# Designing a helical minibinder against a Peniophora COQ10 START domain protein

This site asks a binder to handle two kinds of chemistry at once. A helix and nearby loops expose nonpolar side chains, while the adjoining strands carry both positive and negative charges. The target is a coenzyme Q-binding protein COQ10 START domain-containing protein from an unclassified Peniophora. None of these binders has been made or assayed, so structures and binding effects alike are predictions.

Target sequence: MSEQNQGVFSVSSSIVIDAPPSVVWKVILDFPAYKEWNSFVRVQTKLDKSKKPFADQTTPIELGTFLRLGSHIPPTMDESISLTRSDEVITELDPTNFRVAWKFLPPVPGILNAERWQQLEETEDGKTKFETKETFYGPVAYVVRWMLRDKLQNAFEVYADDLKKRSESLA

Starting binder, 75 residues: MSKKKKKEKFEEAKREYEAMKKALERLIERIEKAIEKVDDDDDREQLADMKDLLKQAQRELEKAMERLEKEVEEE

The binder meets the site with two helices. Each candidate is an edited copy of the parent, the best design so far, and is judged against it.

## 1. Leu53 to Asp

With Leu53 to Asp, predicted affinity is far lower. In the parent, this leucine on binder helix 2 rests against the target's Val143, Val144, Met147 and Leu148. The candidate cannot be placed reliably on the target, probably because a carboxylate would have to give up water there and find no polar partner in return.

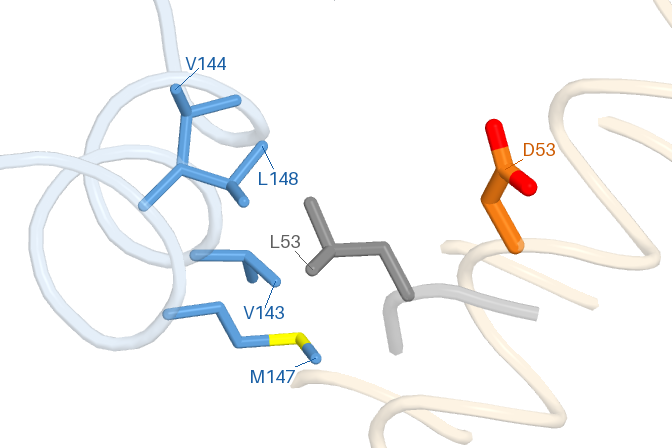
Binder edit Leu53 to Asp, with the old side chain gray, the new one orange, and target Val143, Val144, Met147 and Leu148 blue. Only one of the repeated predictions is pictured each time, with dashes for its possible hydrogen bonds; some don't hold up in repeat predictions, and the text doesn't count them.

## 2. Leu53 to Val

Leu53 to Val makes the candidate much less likely to bind, by the model. Valine keeps none of leucine's steady contacts, although binder Gln46 now leans on target Pro107. Valine is nonpolar too, but shorter and less suited to a helix, which suggests that this position needs reach as well as hydrophobicity.

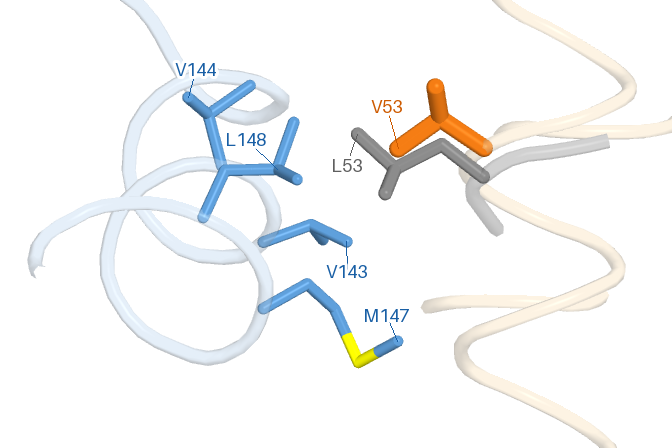
Binder edit Leu53 to Val beside target Val143, Val144, Met147 and Leu148.

## 3. Leu27 to Ile

Leu27 to Ile lowers predicted affinity. The leucine, on binder helix 1, sits against the target's Pro139 and Val140, which isoleucine only grazes. Binder Gln46 again picks up target Pro107. Since leucine and isoleucine are isomers, the likely cause is shape: branching next to the backbone loosens the fit.

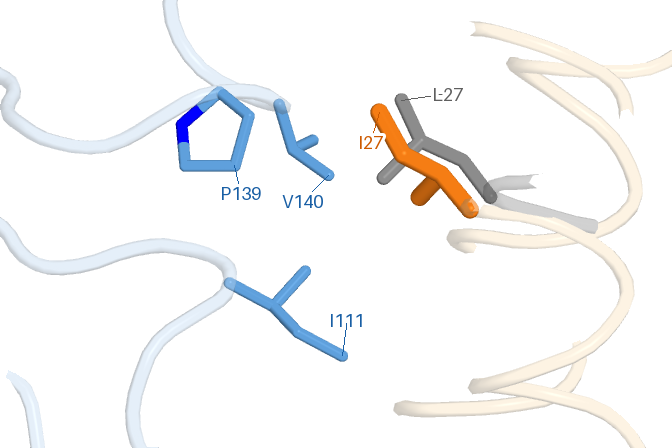
Binder edit Leu27 to Ile with target Ile111, Pro139 and Val140.

## 4. Asp43 to Ala

After Asp43 to Ala, the model finds binding less likely. This helix 2 aspartate forms a salt bridge with target Lys51 and lies against target Pro107, though it is also near the negative charge of target Asp87. Alanine loses the bridge and most of the proline contact. Those losses apparently outweigh both the relief of repulsion and a new hydrogen bond from binder Gln46 to target Asp87.

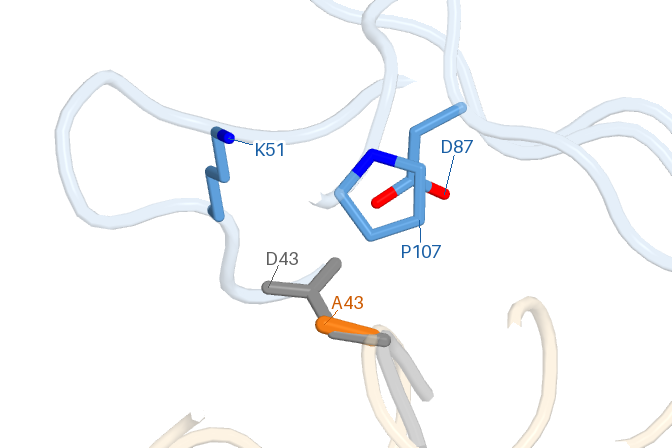
Binder edit Asp43 to Ala among target Lys51, Asp87 and Pro107.

## 5. Arg30 to Ile, Asp49 to Thr, Glu73 to Ala

Together, Arg30 to Ile, Asp49 to Thr and Glu73 to Ala raise predicted affinity, and this candidate becomes the parent. On helix 1, Arg30 skims the target's Pro109, Gly110 and Ile111, whereas isoleucine skims its Val108 and Ile111. On helix 2, position 49 trades a faint contact with target Arg85 for one with Thr84, and position 73 has no lasting contact either way.

Binder Gln46 gains a hydrogen bond to target Asp87, while binder Glu45 loses its salt bridge to target Arg85. Isoleucine plausibly suits the nonpolar loop, but no single edit can be credited.

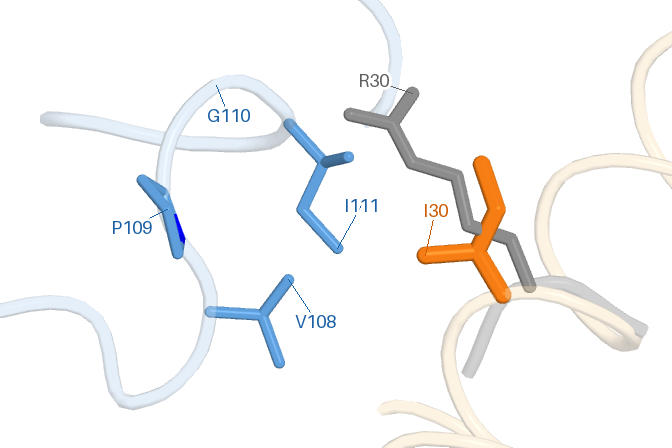
Binder edit Arg30 to Ile next to target Val108, Pro109, Gly110 and Ile111.

## 6. Ala57 to Trp

Ala57 to Trp sharply lowers predicted affinity. In the parent, this helix 2 alanine tucks its methyl group against the target's Trp146 and Met147. With tryptophan the model finds no dependable binding arrangement, perhaps because the helices lie too close to admit an indole ring.

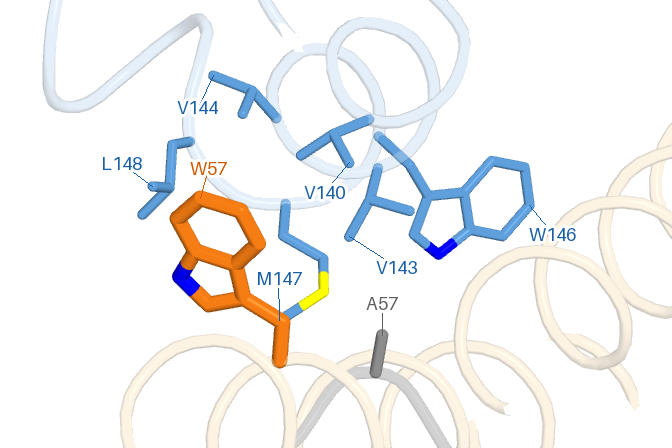
Binder edit Ala57 to Trp with target Val140, Val143, Val144, Trp146, Met147 and Leu148.

## 7. Ile30 to Asp

The Ile30 to Asp candidate is less likely to bind, by the model. The light contacts with target Val108 and Ile111 disappear. Elsewhere, binder Glu45 recovers its bridge to target Arg85, but packing on target Arg68 and Ser86 loosens, among other shifts. A short, charged side chain seems a poor neighbor for the nonpolar loop.

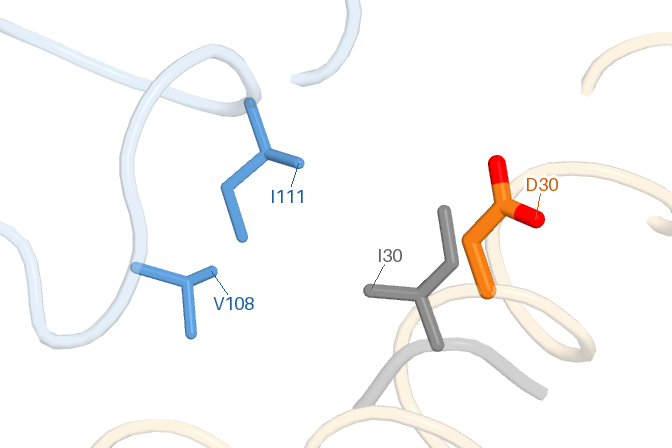
Binder edit Ile30 to Asp near target Val108 and Ile111.

## 8. Asp52 to Asn, Leu53 to Phe, Gln58 to Tyr

Asp52 to Asn, Leu53 to Phe and Gln58 to Tyr leave predicted affinity about the same, so the parent stays. Binder positions 52 and 58 have no steady partner before or after. Phenylalanine covers the same target residues as leucine, so the patch appears to accept a ring. On helix 1, Leu24 gains packing on target Val143 while Ile31 loses it on target Ile111.

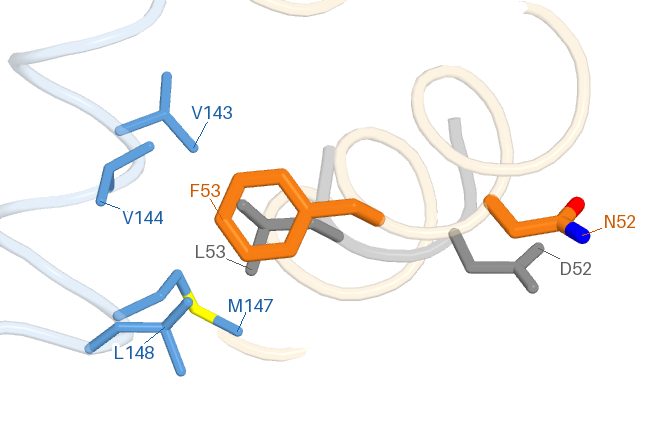
Binder edits Leu53 to Phe and Asp52 to Asn with target Val143, Val144, Met147 and Leu148.

## 9. Ala57 to Tyr

With Ala57 to Tyr, the model rates binding far less likely. Tyrosine keeps contact with the target's Trp146 and Met147 and adds Val143. However, binder Met20 leaves target Trp146, and binder Gln46 loses its hydrogen bond to the backbone of target Asp87. The ring may make room for itself by shifting the rest of the binder.

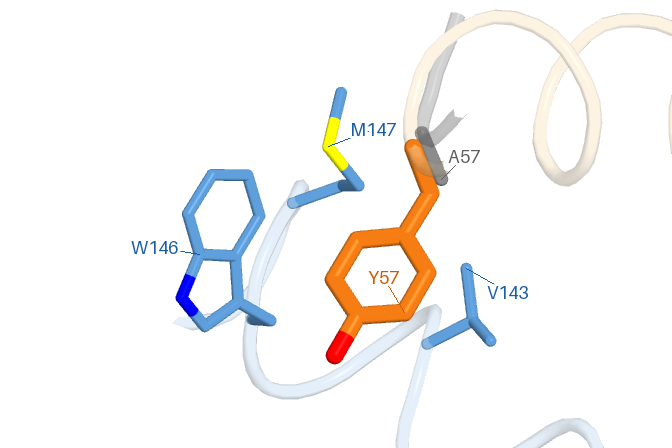
Binder edit Ala57 to Tyr beside target Val143, Trp146 and Met147.

## 10. Glu45 to Trp, Leu47 to Ser, Ala57 to Trp

Combining Glu45 to Trp, Leu47 to Ser and Ala57 to Trp gives much lower predicted affinity and no trustworthy complex. On the parent's helix 2, Glu45 only brushes target Arg85, while Leu47 covers target Pro107 and Val108, a role that small, polar serine is unlikely to fill. Tryptophan at 57 could explain the result by itself, given candidate 6.

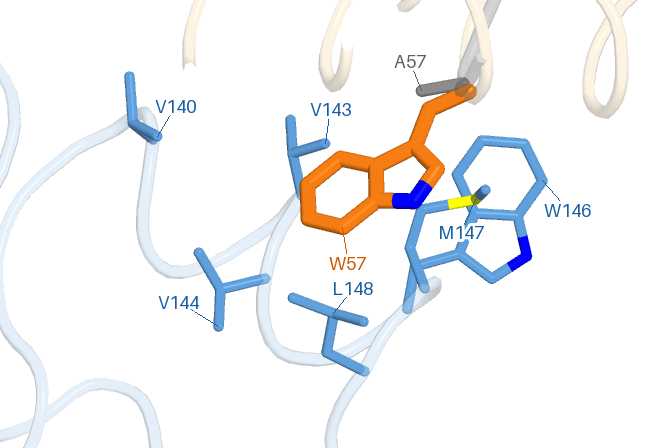
Binder edit Ala57 to Trp, overlaid on the parent's pose, with target Val140, Val143, Val144, Trp146, Met147 and Leu148.

## 11. Leu24 to Trp, Ile31 to Phe, Glu45 to Asp

A candidate carrying Leu24 to Trp, Ile31 to Phe and Glu45 to Asp is far less likely to bind, by the model. In the parent, Ile31 rests on target Ile111, while Leu24 and Glu45 just reach target Val143 and Arg85, respectively. Two added aromatics may crowd helix 1 against the target, but the candidate's placement is too uncertain to tell.

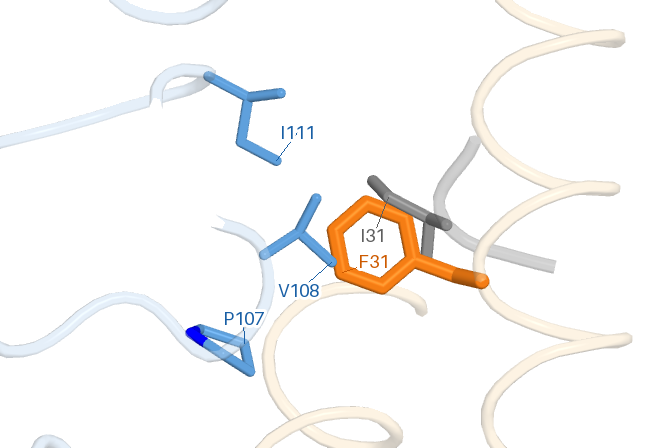
Binder edit Ile31 to Phe near target Pro107, Val108 and Ile111.

## 12. Ala57 to Val

Ala57 to Val brings a large fall in predicted affinity. Alanine's fit against target Trp146 and Met147 gives way to a complex the model cannot settle. Valine adds only two methyl groups, so this result, alongside tryptophan and tyrosine, points to very little spare room. Its weaker helix preference may add to the cost.

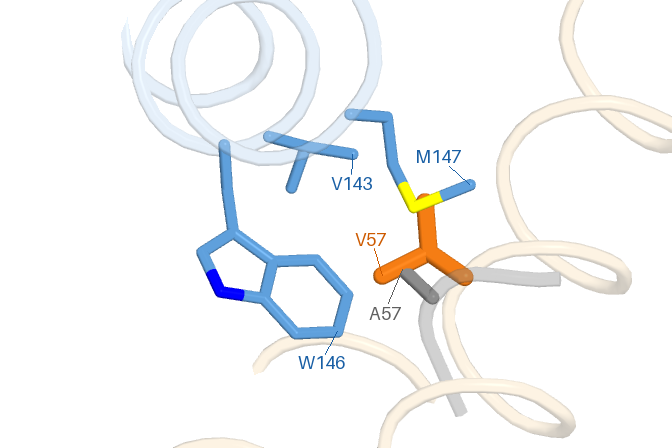
Binder edit Ala57 to Val with target Val143, Trp146 and Met147.

## 13. Met50 to Ile, Leu53 to Phe, Glu60 to Tyr

For Met50 to Ile, Leu53 to Phe and Glu60 to Tyr, all on helix 2, predicted affinity is lower. Flexible Met50 reaches the target's Ile111, Leu112 and Val140, whereas isoleucine meets only Pro107. Binder Phe53 and Tyr60 keep their predecessors' partners, and packing on target Arg68 and Ser86 weakens. Losing methionine's reach is a reasonable suspect, though that edit is never tried alone.

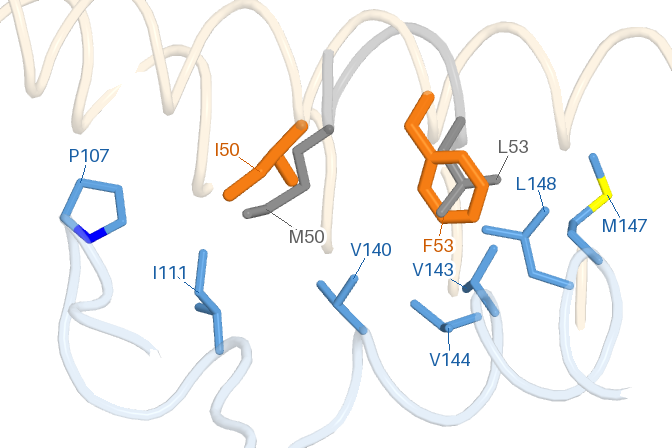
Binder edits Leu53 to Phe and Met50 to Ile with target Pro107, Ile111, Val140, Val143, Val144, Met147 and Leu148.

## 14. Asp42 to Ile

Asp42 to Ile makes the candidate more likely to bind, by the model, and it becomes the parent. This helix 2 aspartate both lies against target Arg68 and pairs with its charge. Isoleucine keeps only the packing. Binder Gln46 also loses a hydrogen bond to target Asp87, and binder Asp40 comes near that like charge.

The contacts do not readily explain the gain. Possibly isoleucine suits arginine's aliphatic stem and costs less to withdraw from water.

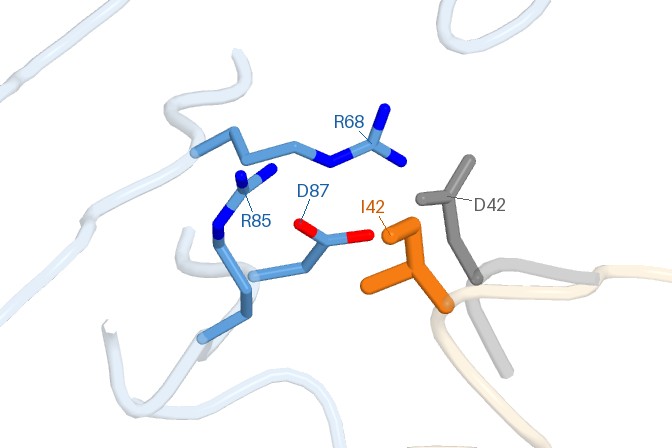
Binder edit Asp42 to Ile among target Arg68, Arg85 and Asp87.

## 15. Lys6 to Pro, Glu11 to Ala, Leu47 to Ala

Lys6 to Pro, Glu11 to Ala and Leu47 to Ala jointly lower predicted affinity. Binder Ala47 still meets target Pro107 but falls short of Val108, and binder Ile30 slips off target Ile111. Binder positions 6 and 11 make no lasting target contact. Thinner coverage of the loop may be responsible, although proline could also disturb helix 1.

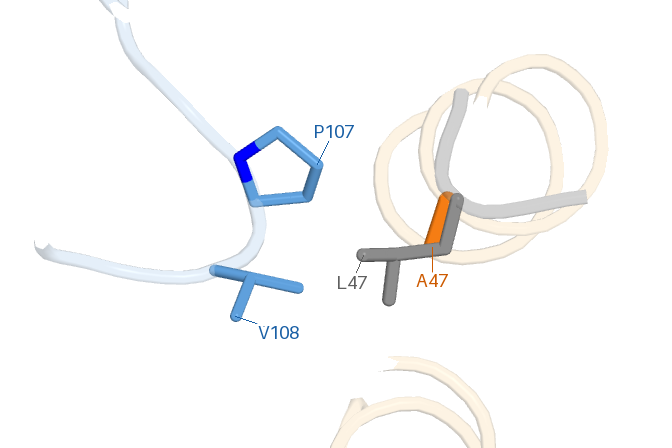
Binder edit Leu47 to Ala beside target Pro107 and Val108.

## 16. Ile30 to Ser, Leu53 to Phe, Gln56 to Glu

With Ile30 to Ser, Leu53 to Phe and Gln56 to Glu, binding is much less likely, by the model. Binder positions 30 and 31 both lose their packing on target Ile111. On helix 2, Phe53 retains leucine's partners, and position 56 still only grazes target Met147. Releasing the loop seems the likeliest cause, despite new contacts with target Val140, Val143 and Trp146, but the edits cannot be separated.

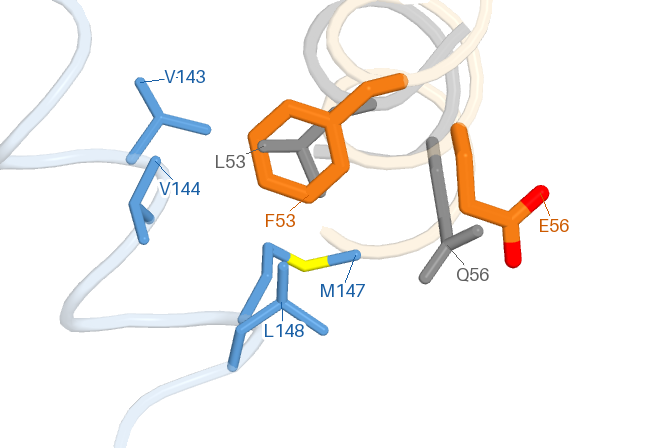
Binder edits Leu53 to Phe and Gln56 to Glu with target Val143, Val144, Met147 and Leu148.

## 17. Glu45 to Ile, Leu53 to Arg, Gln56 to Asp

Glu45 to Ile, Leu53 to Arg and Gln56 to Asp yield far lower predicted affinity, with no reliable docking. The parent's Glu45 only brushes target Leu83 and Arg85, as its Gln56 does target Met147. The more probable culprit is binder Arg53, which, like aspartate earlier, would bring a charge to the target's nonpolar helix.

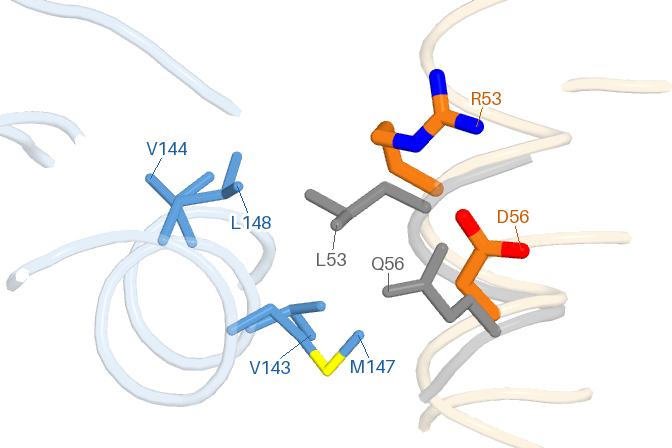
Binder edits Leu53 to Arg and Gln56 to Asp with target Val143, Val144, Met147 and Leu148.

## The resulting design

Candidate 14 is the best overall, carrying Arg30 to Ile, Asp42 to Ile, Asp49 to Thr and Glu73 to Ala. Its interface is confidently modelled, and its predicted affinity is far higher than the starting binder's.

Final sequence: MSKKKKKEKFEEAKREYEAMKKALERLIEIIEKAIEKVDDDIDREQLATMKDLLKQAQRELEKAMERLEKEVAEE

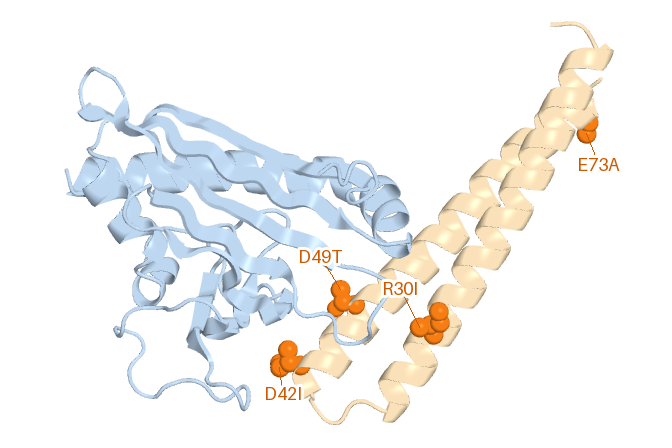
The final complex, with the target pale blue, the binder pale orange and side chains that differ from the start as orange spheres.

## What this target wants from a binder

The predictions favor a closely fitted nonpolar face against the target's helix. Binder position 53 needs a hydrophobic side chain with reach: leucine serves and phenylalanine appears tolerable, but valine and charged residues fare badly. Position 57 does best as alanine, since every larger residue tried sharply lowers predicted affinity. Leucine is preferred to isoleucine at 27.

Along the target's loop from Pro107 to Leu112, the model favors designs that keep binder Ile30, Ile31, Leu47 and Met50, though most of this evidence comes from combined edits. Shortening these side chains or making them polar looks risky, as does adding aromatic bulk to helix 1.

At the charged edge, salt bridges seem unequal in value. The predictions favor keeping binder Asp43 opposite target Lys51, yet prefer isoleucine to aspartate at binder position 42, against target Arg68.